User: The target is a DUF433 domain-containing protein from a Chloroflexota bacterium: MSTRTTTIAPINYIEIVEEYGERVPYLAGTRLTVAEIGNMHVNQDSDVAWIVENFDVTGMTAAKVYAAISYYLDHQAELDDYLRRQSEAARAQATRSLTEEIARLKAKHNKPSV
The starting antibody Fv is: VH: QVQLQHSGGGLEQPGGSLRISCAASGFTVSSYRMSWVRQAPGKGLQWVSTIYPKLGTTHYADSVRGRFTVSRDTSKNMVYLQMNSLRVEDTALYYCVKESGGLDFWGQGTLVTVSS VL: DIQMTQSPATLSVSPGETVTLSCRASQSVLSKVAWYRHKAGQAPMILVSGASRLASGAPARFSGSGYGTEFTLTITSLQSEDFAVYYCLQFVLDPLTFGQGTKVEVK

This is the structural model for those sequences.
């Protein structure tokens, strides 16, 4: 009986990092998320060459950027939701802070008559 | 509860060597980017190096590349900075920092003084 | 390397005032900016990350905004512990770079 030996040839360009209670895919050895790279290329029309040039200080390569784009496309709904939730969390936090300050100022101006 | 405990600072001569250490508790050092940041007397903050999670890729500021080595010991949950060929301009308070989407949690720092 | 330029260098204000600090990057850093309060004798404390996300444990009077190259930190109703040096940081590319600092001092 003849068998063929096959192995998976992994591409180790994506690194999962825990960040504020979430598991976030990063381009390994950089501080750029897969979601950010995917969004720049797919939604903002940034060229891969431009991304490499503008973010190339710490081992960025076209191969790594294409790997991030590939991962993004395979997980696009999840990663687009992640980007949306990050923006909503920032807006919700700012709104709560403003609401708290307004309440503080109102309490300061509403002195009880004794 | 996240804690970073520094050790290993002190006085050294130019050209000498020193290793400073950071003991982490409340998280696993190999799961986060761990950075060293320093502040020289009367100066601002300066990033020194980062060790990345899992693969342990290391990056360095140009001023320390080839002289400093960041490393970690996962079994002891420690981060180290080996400083060789020390120069007077390396005199600073050195902070160990846990990253979590930024330089989020800082140790109290250890003083390294390099003078003749 | 990405330069981060803070302004003003020094700000003299009274307790209870609202202040706005500025930070400009020499190239786009997306939203990857953090702000720190640094009081003498203490480690820097993160206030804001991701340009606008209030850090866990940071007081609600701090808020940040910006994207790309222009970023601000606002402190409403300034408290006694807020008289300190403030740094912005870009964390998009190594080398990570801090602004030179803004000193907030009592008038």
């Amino acid at each position: 009986m003849s068998t063929r030996t096959t192995t998976i040839a992994p591409i180790n360009y994506i690194e999962i990092v825990e960040e504020y209670g979430e598991r976030v895919p990063y381009l390994a050895g950089t501080r750029l998320t897969v979601a950010e790279i995917g969004n720049m290329h797919v939604n903002q029309d940034s060229d891969v060459a431009w991304i490499v040039e503008n973010f190339d200080v710490t081992g960025m390569t076209a191969a790594k950027v294409y790997a991030a784009i590939s991962y993004y496309l395979d997980h696009q709904a999840e990663l687009d939701d992640y980007l949306r939730r990050q923006s909503e969390a920032a807006r919700a936090q700012a709104t709560r802070s403003l609401t708290e300050e307004i309440a503080r100022l109102k309490a300061k101006h509403n002195k009880p008559s004794v | 509860q996240v804690q970073l405990q520094h050790s290993g600072g002190g006085l050294e001569q130019p050209g000498g060597s020193l290793r400073i250490s950071c003991a982490a508790s409340g998280f696993t050092v190999s799961s986060y980017r761990m950075s060293w940041v320093r502040q020289a007397p009367g100066k601002g903050l300066q990033w020194v190096s980062t060790i990345y999670p899992k693969l342990g890729t290391t990056h360095y500021a140009d001023s320390v590349r080839g002289r400093f080595t960041v490393s970690r010991d996962t079994s002891k949950n420690m981060v180290y900075l080996q400083m060789n060929s020390l120069r007077v301009e390396d005199t600073a308070l050195y902070y160990c920092v846990k990253e979590s989407g930024g330089l989020d949690f800082w140790g109290q720092g250890t003083l390294v003084t390099v003078s003749s | 390397d990405i330069q981060m330029t803070q302004s003003p260098a020094t700000l003299s204000v009274s307790p209870g005032e609202t202040v706005t600090l500025s930070c400009r990057a020499s190239q786009s850093v997306l939203s990857k900016v953090a702000w720190y309060r640094h009081k003498a004798g203490q480690a820097p404390m993160i206030l804001v990350s991701g340009a606008s996300r209030l850090a866990s444990g940071a007081p609600a009077r701090f808020s940040g905004s910006g994207y790309g190259t222009e970023f601000t930190l606002t402190i409403t109703s300034l408290q006694s512990e807020d008289f300190a040096v403030y740094y912005c940081l870009q964390f998009v590319l190594d080398p990570l770079t801090f602004g030179q600092g803004t000193k907030v001092e009592v008038k």
Where does it sit?

Expert: Across target loops carrying Y20, R31 and F55, and a helix bearing E36 and M40. Numbering runs sequentially along each chain. All structures and binding outcomes here are computed from modelled complexes, not measured.

User: The opening round tries heavy-chain R33→W. The arginine lies against target Y26 and R31. Is the predicted binder better or worse?

Expert: Better, and it becomes the current lead. The pose shifts, and tryptophan covers target G29, T30 and R31. It probably helps by removing a positive charge beside R31 while supplying a broad packing surface.

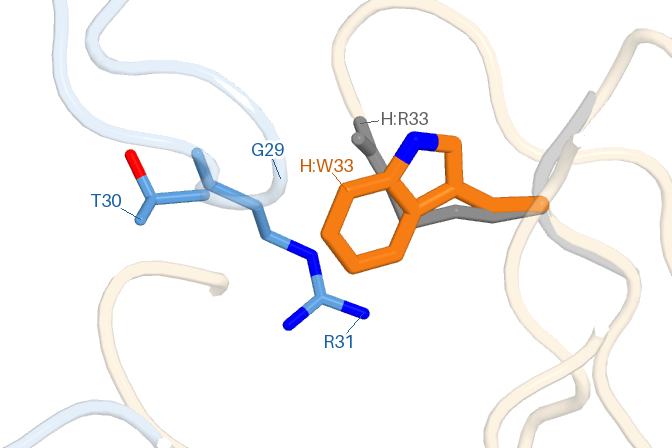
Heavy-chain R33→W near target G29, T30 and R31, with the old side chain gray, the new orange and the target blue. Only one of the repeated predictions is pictured each time, with dashes for its possible hydrogen bonds; the text follows the consensus of the predictions, so the two can differ.

User: Next come heavy-chain G101→I and light-chain L54→S. The glycine grazes target Y20; the leucine rests on target Q93. What affinity change is expected?

Expert: None to speak of, so the lead stays. Isoleucine packs against target E19 and Y20, and serine still meets Q93. Two hydrogen bonds disappear elsewhere, perhaps offsetting the added packing.

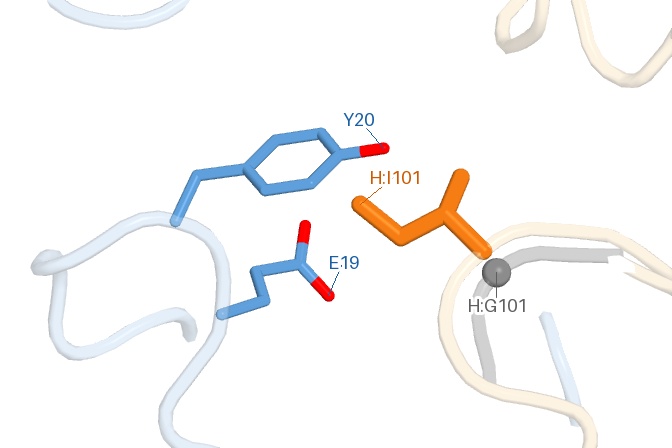
Heavy-chain G101→I beside target E19 and Y20.

User: Does heavy-chain G101→R, at that same glycine by target Y20, weaken the predicted interaction?

Expert: Yes, and it is dropped. Arginine leans on Y20 without forming a salt bridge, while heavy-chain S100 and H59 lose hydrogen bonds. In this setting, its bulk may disturb more than it contributes.

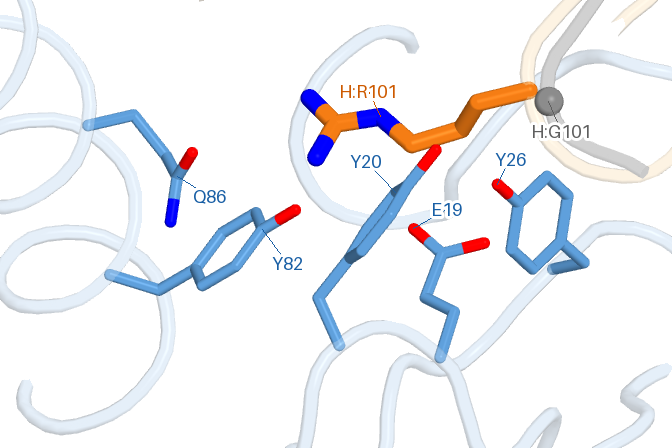
Heavy-chain G101→R with target E19, Y20 and Q86.

User: Take heavy-chain W33→N and H59→Q with light-chain V92→Y. The tryptophan covers target G29 to R31, the histidine hydrogen-bonds to target T58, and the valine contacts target F55. Is affinity predicted to be gained or lost?

Expert: Lost, so the lead stands. Glutamine keeps the T58 bond and tyrosine adds target L32, but asparagine hardly reaches R31. The pose moves, and light-chain L30 leaves target M40 and F55. Losing the tryptophan is a plausible cause, though the replacements cannot be separated.

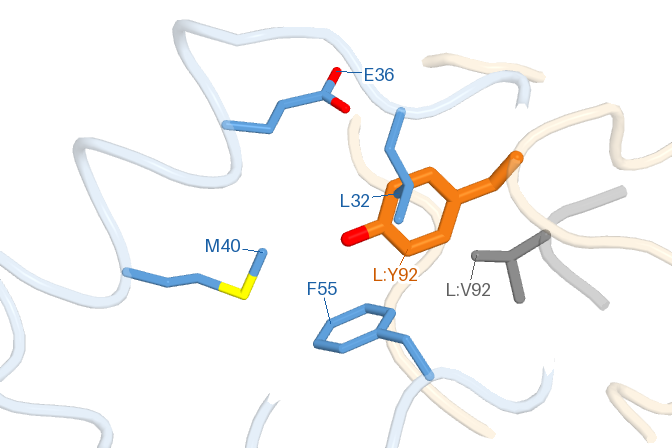
Light-chain V92→Y among target L32, E36, M40 and F55.

User: This round combines heavy-chain Y52→L with light-chain S28→V and L93→S. The tyrosine skims target G29 and R31, the serine brushes target F55, and the leucine packs against F55. A predicted upgrade or downgrade?

Expert: An upgrade, and all three enter the lead. In a shifted pose, heavy-chain L52 meets target G29. Light-chain V28 packs against target W50 and L98 and hydrogen-bonds through its backbone to N54, while light-chain S93 bonds to the backbone of target D56. Valine plausibly suits that hydrophobic patch, but the credit belongs to the set.

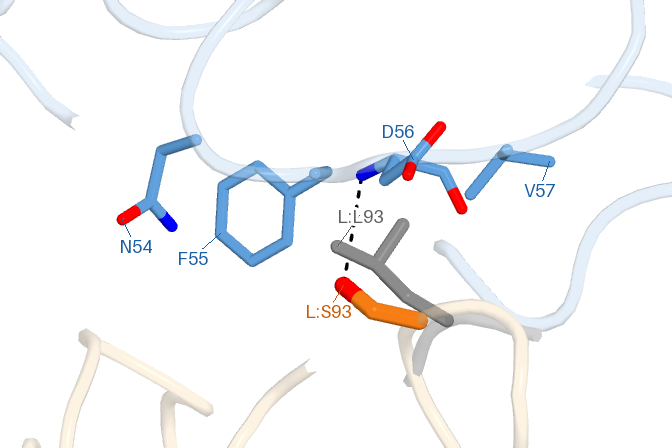
Light-chain L93→S near target N54, F55, D56 and V57.

User: Consider light-chain R53→N, D94→P and L96→V. The arginine hydrogen-bonds to and packs against target Y20. The aspartate salt-bridges target R31 and shares a backbone hydrogen bond with D56, and the leucine touches R31. Better or worse in the models?

Expert: Far worse; none is kept. The pose shifts, and no new residue holds a steady contact. Proline has neither a charge nor a backbone NH, and the other two side chains are shorter, so several anchors probably fail together.

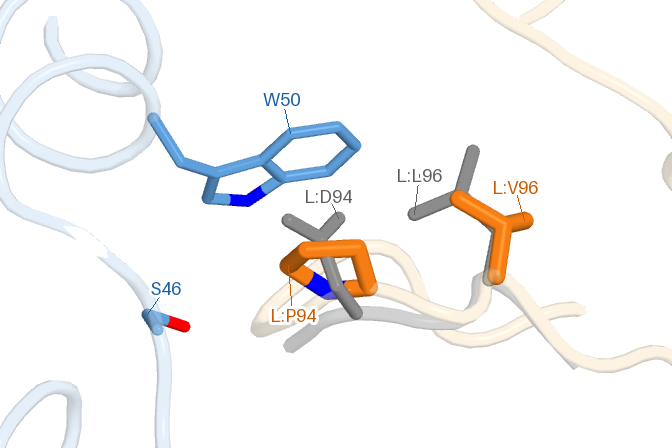
Light-chain D94→P and L96→V, shown with target S46 and W50.

User: What change is expected from light-chain D94→S alone, at the aspartate holding target R31 and D56?

Expert: A decrease in affinity, so the aspartate stays. Serine hydrogen-bonds to R31, but the salt bridge goes, along with the bonds from light-chain positions 93 and 94 to D56. Aspartate appears both to pair with the charge and to keep this loop seated.

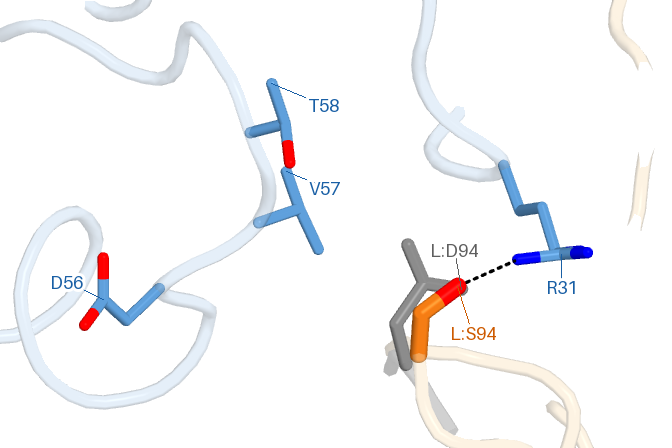
Light-chain D94→S beside target R31, D56, V57 and T58.

User: Light-chain F91 packs against target R31. Does F91→Y weaken the modelled interaction?

Expert: No, it is essentially unaffected, and the lead is unchanged. Tyrosine makes the same contact, and its hydroxyl apparently adds nothing.

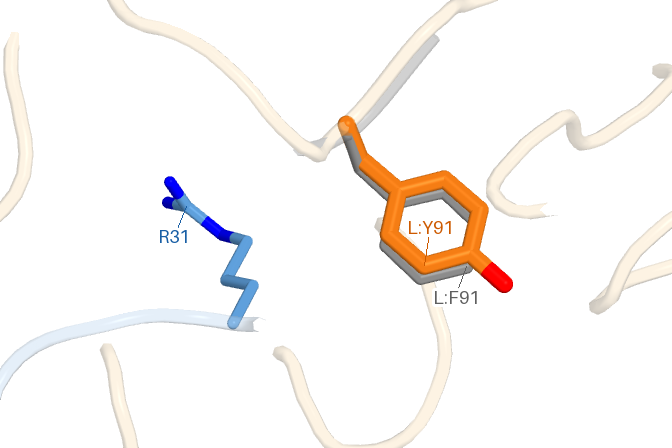
Light-chain F91→Y beside target R31.

User: Now heavy-chain G101→R joins light-chain F91→Y, at residues that graze target Y20 and pack against target R31 respectively. Does predicted affinity rise or fall?

Expert: Neither, and the pair is set aside. Tyrosine stays on R31, and arginine contacts Y20 and now salt-bridges target E19. Light-chain R53 loses its packing on Y20, which may cancel the benefit.

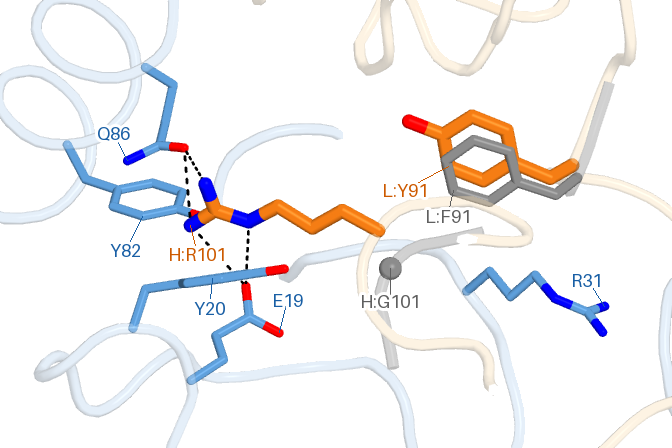
Heavy-chain G101→R and light-chain F91→Y with target E19, Y20 and R31.

User: And heavy-chain G101→R with light-chain D94→S, replacing the glycine near target Y20 and the aspartate on target R31 and D56? Upgrade or downgrade, as modelled?

Expert: A large downgrade, so the lead holds. Arginine reaches target E19, Y20 and Q86, but serine again keeps only a hydrogen bond to R31. The missing aspartate probably contributes, though the contacts don't clearly explain why the fall is steeper than with serine alone.

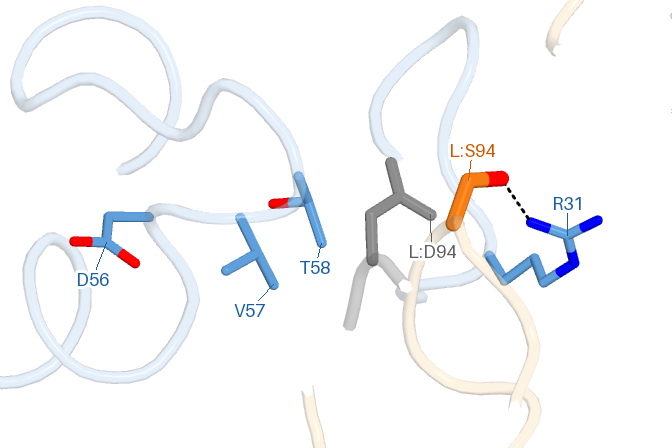
Light-chain D94→S with target R31, D56, V57 and T58.

User: Do light-chain V28→F and S52→T make a better or worse predicted binder? The valine contacts target W50, L98 and N54; the serine touches target A90.

Expert: It stays comparable, and neither is adopted. With a shift in pose, phenylalanine keeps target W50 and N54 but trades L98 for M40 and F55. Threonine stays on A90. The larger hydrophobe seems to exchange contacts without net benefit.

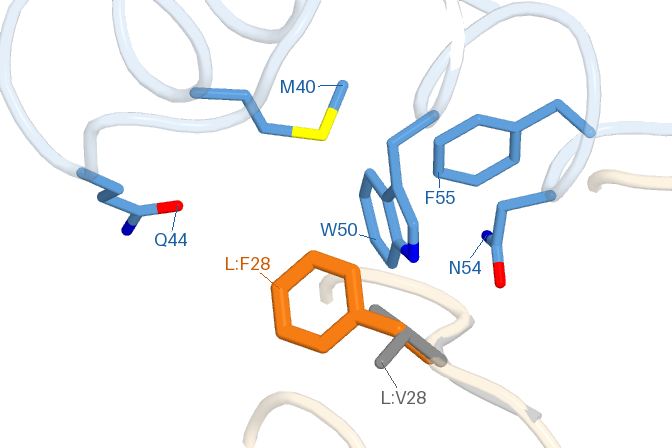
Light-chain V28→F among target M40, W50, N54 and F55.

User: Heavy-chain K54 has no steady target contact in the current lead. What is the expected affinity change for K54→D?

Expert: None to speak of, and lysine remains. Aspartate finds no lasting partner either, which probably explains why reversing the charge matters so little here.

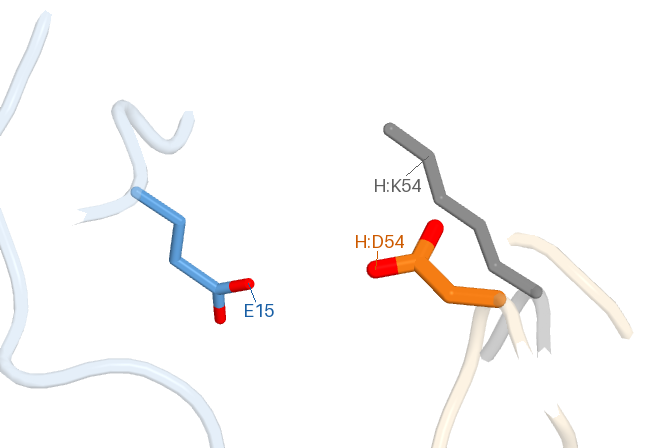
Heavy-chain K54→D with target E15.

User: Do light-chain V28→S and K32→G weaken predicted binding? The valine sits on target W50 and L98; the lysine salt-bridges target E36 and hydrogen-bonds to the R31 backbone.

Expert: Yes, greatly, and both are discarded. The pose shifts, serine only brushes target F55, and glycine holds nothing. Light-chain S31 picks up a hydrogen bond to E36, apparently a poor substitute for hydrophobic packing and a charge pair. Each replacement's share is unknown.

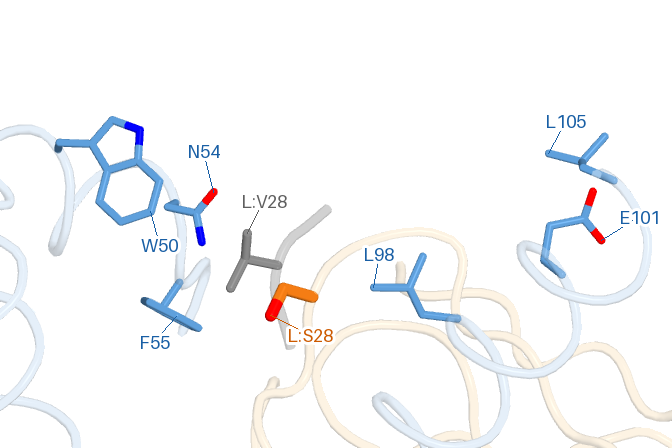
Light-chain V28→S near target W50, N54, F55 and L98.

User: Another round pairs heavy-chain G101→R with light-chain P95→V. The glycine grazes target Y20, and the proline has no steady contact. Is affinity expected to be gained or lost?

Expert: Gained, and both join the lead. Arginine packs against target E19 and Y20, salt-bridges E19 and hydrogen-bonds to Q86. Valine makes no steady contact, but neighbouring light-chain S93 and D94 gain contacts with target R31, D56 and V57. Removing proline may let that loop resettle. Arginine brings no gain in the other combinations, so it cannot take sole credit.

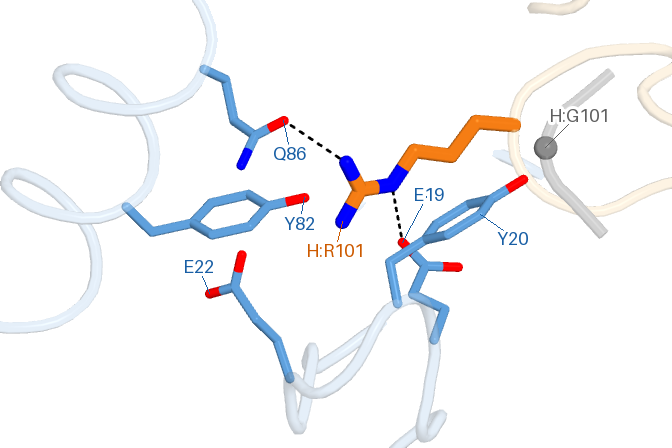
Heavy-chain G101→R among target E19, Y20, Y82 and Q86.

User: What about light-chain Q27→N, V28→I and D94→Y? The glutamine hydrogen-bonds to the target N54 backbone, and the valine contacts target W50, L98 and N54. The aspartate now bonds to target D56 and T58 and touches V57. A predicted upgrade or downgrade?

Expert: A large downgrade, leaving the lead in place. Asparagine still bonds to N54, while isoleucine adds target E101 and L105 but loses the backbone bond to N54. Tyrosine lies over target D56 to T58 and bonds through its backbone to R31, giving up the aspartate's hydrogen bonds. The extra packing seemingly cannot replace those polar links, though no replacement is isolated.

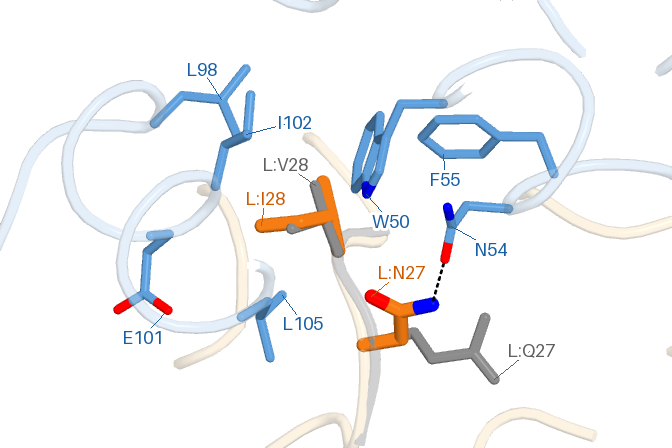
Light-chain V28→I and Q27→N near target W50, N54, L98 and L105.

User: Which design comes out best, and what does this target want?

Expert: The best carries heavy-chain R33→W, Y52→L and G101→R with light-chain S28→V, L93→S and P95→V. It is predicted to bind far better than the start, with a confidently modelled interface: VH: QVQLQHSGGGLEQPGGSLRISCAASGFTVSSYWMSWVRQAPGKGLQWVSTILPKLGTTHYADSVRGRFTVSRDTSKNMVYLQMNSLRVEDTALYYCVKESRGLDFWGQGTLVTVSS VL: DIQMTQSPATLSVSPGETVTLSCRASQVVLSKVAWYRHKAGQAPMILVSGASRLASGAPARFSGSGYGTEFTLTITSLQSEDFAVYYCLQFVSDVLTFGQGTKVEVK

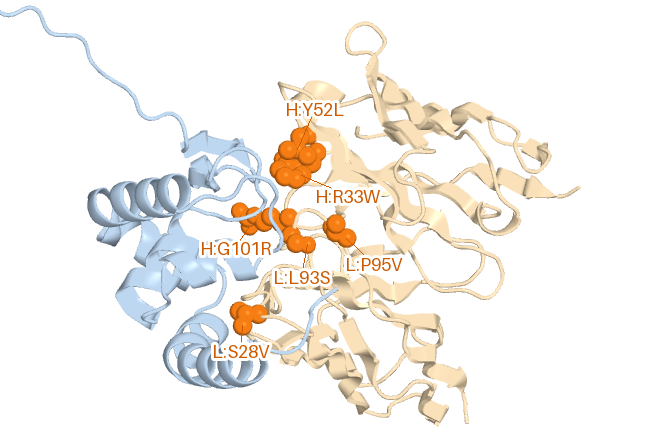
The final complex, with the target pale blue, the binder pale orange and the changed side chains as orange spheres.

The predictions favor surrounding target R31 with tryptophan at heavy-chain 33, rather than another positive charge, while heavy-chain E99 supplies a salt bridge. They favor aspartate at light-chain 94 beside target D56 to T58: every design replacing it fares worse.

With support only from combined replacements, they also favor a hydrophobe at light-chain 28 against target W50 and L98, and lysine at light-chain 32 opposite target E36. Arginine at heavy-chain 101 can pair with target E19, but shows a predicted gain only alongside valine at light-chain 95. Heavy-chain 54 and light-chain 91 tolerate the replacements tried. The models argue against stripping these anchors down to small side chains, or trading established hydrogen bonds for bulk.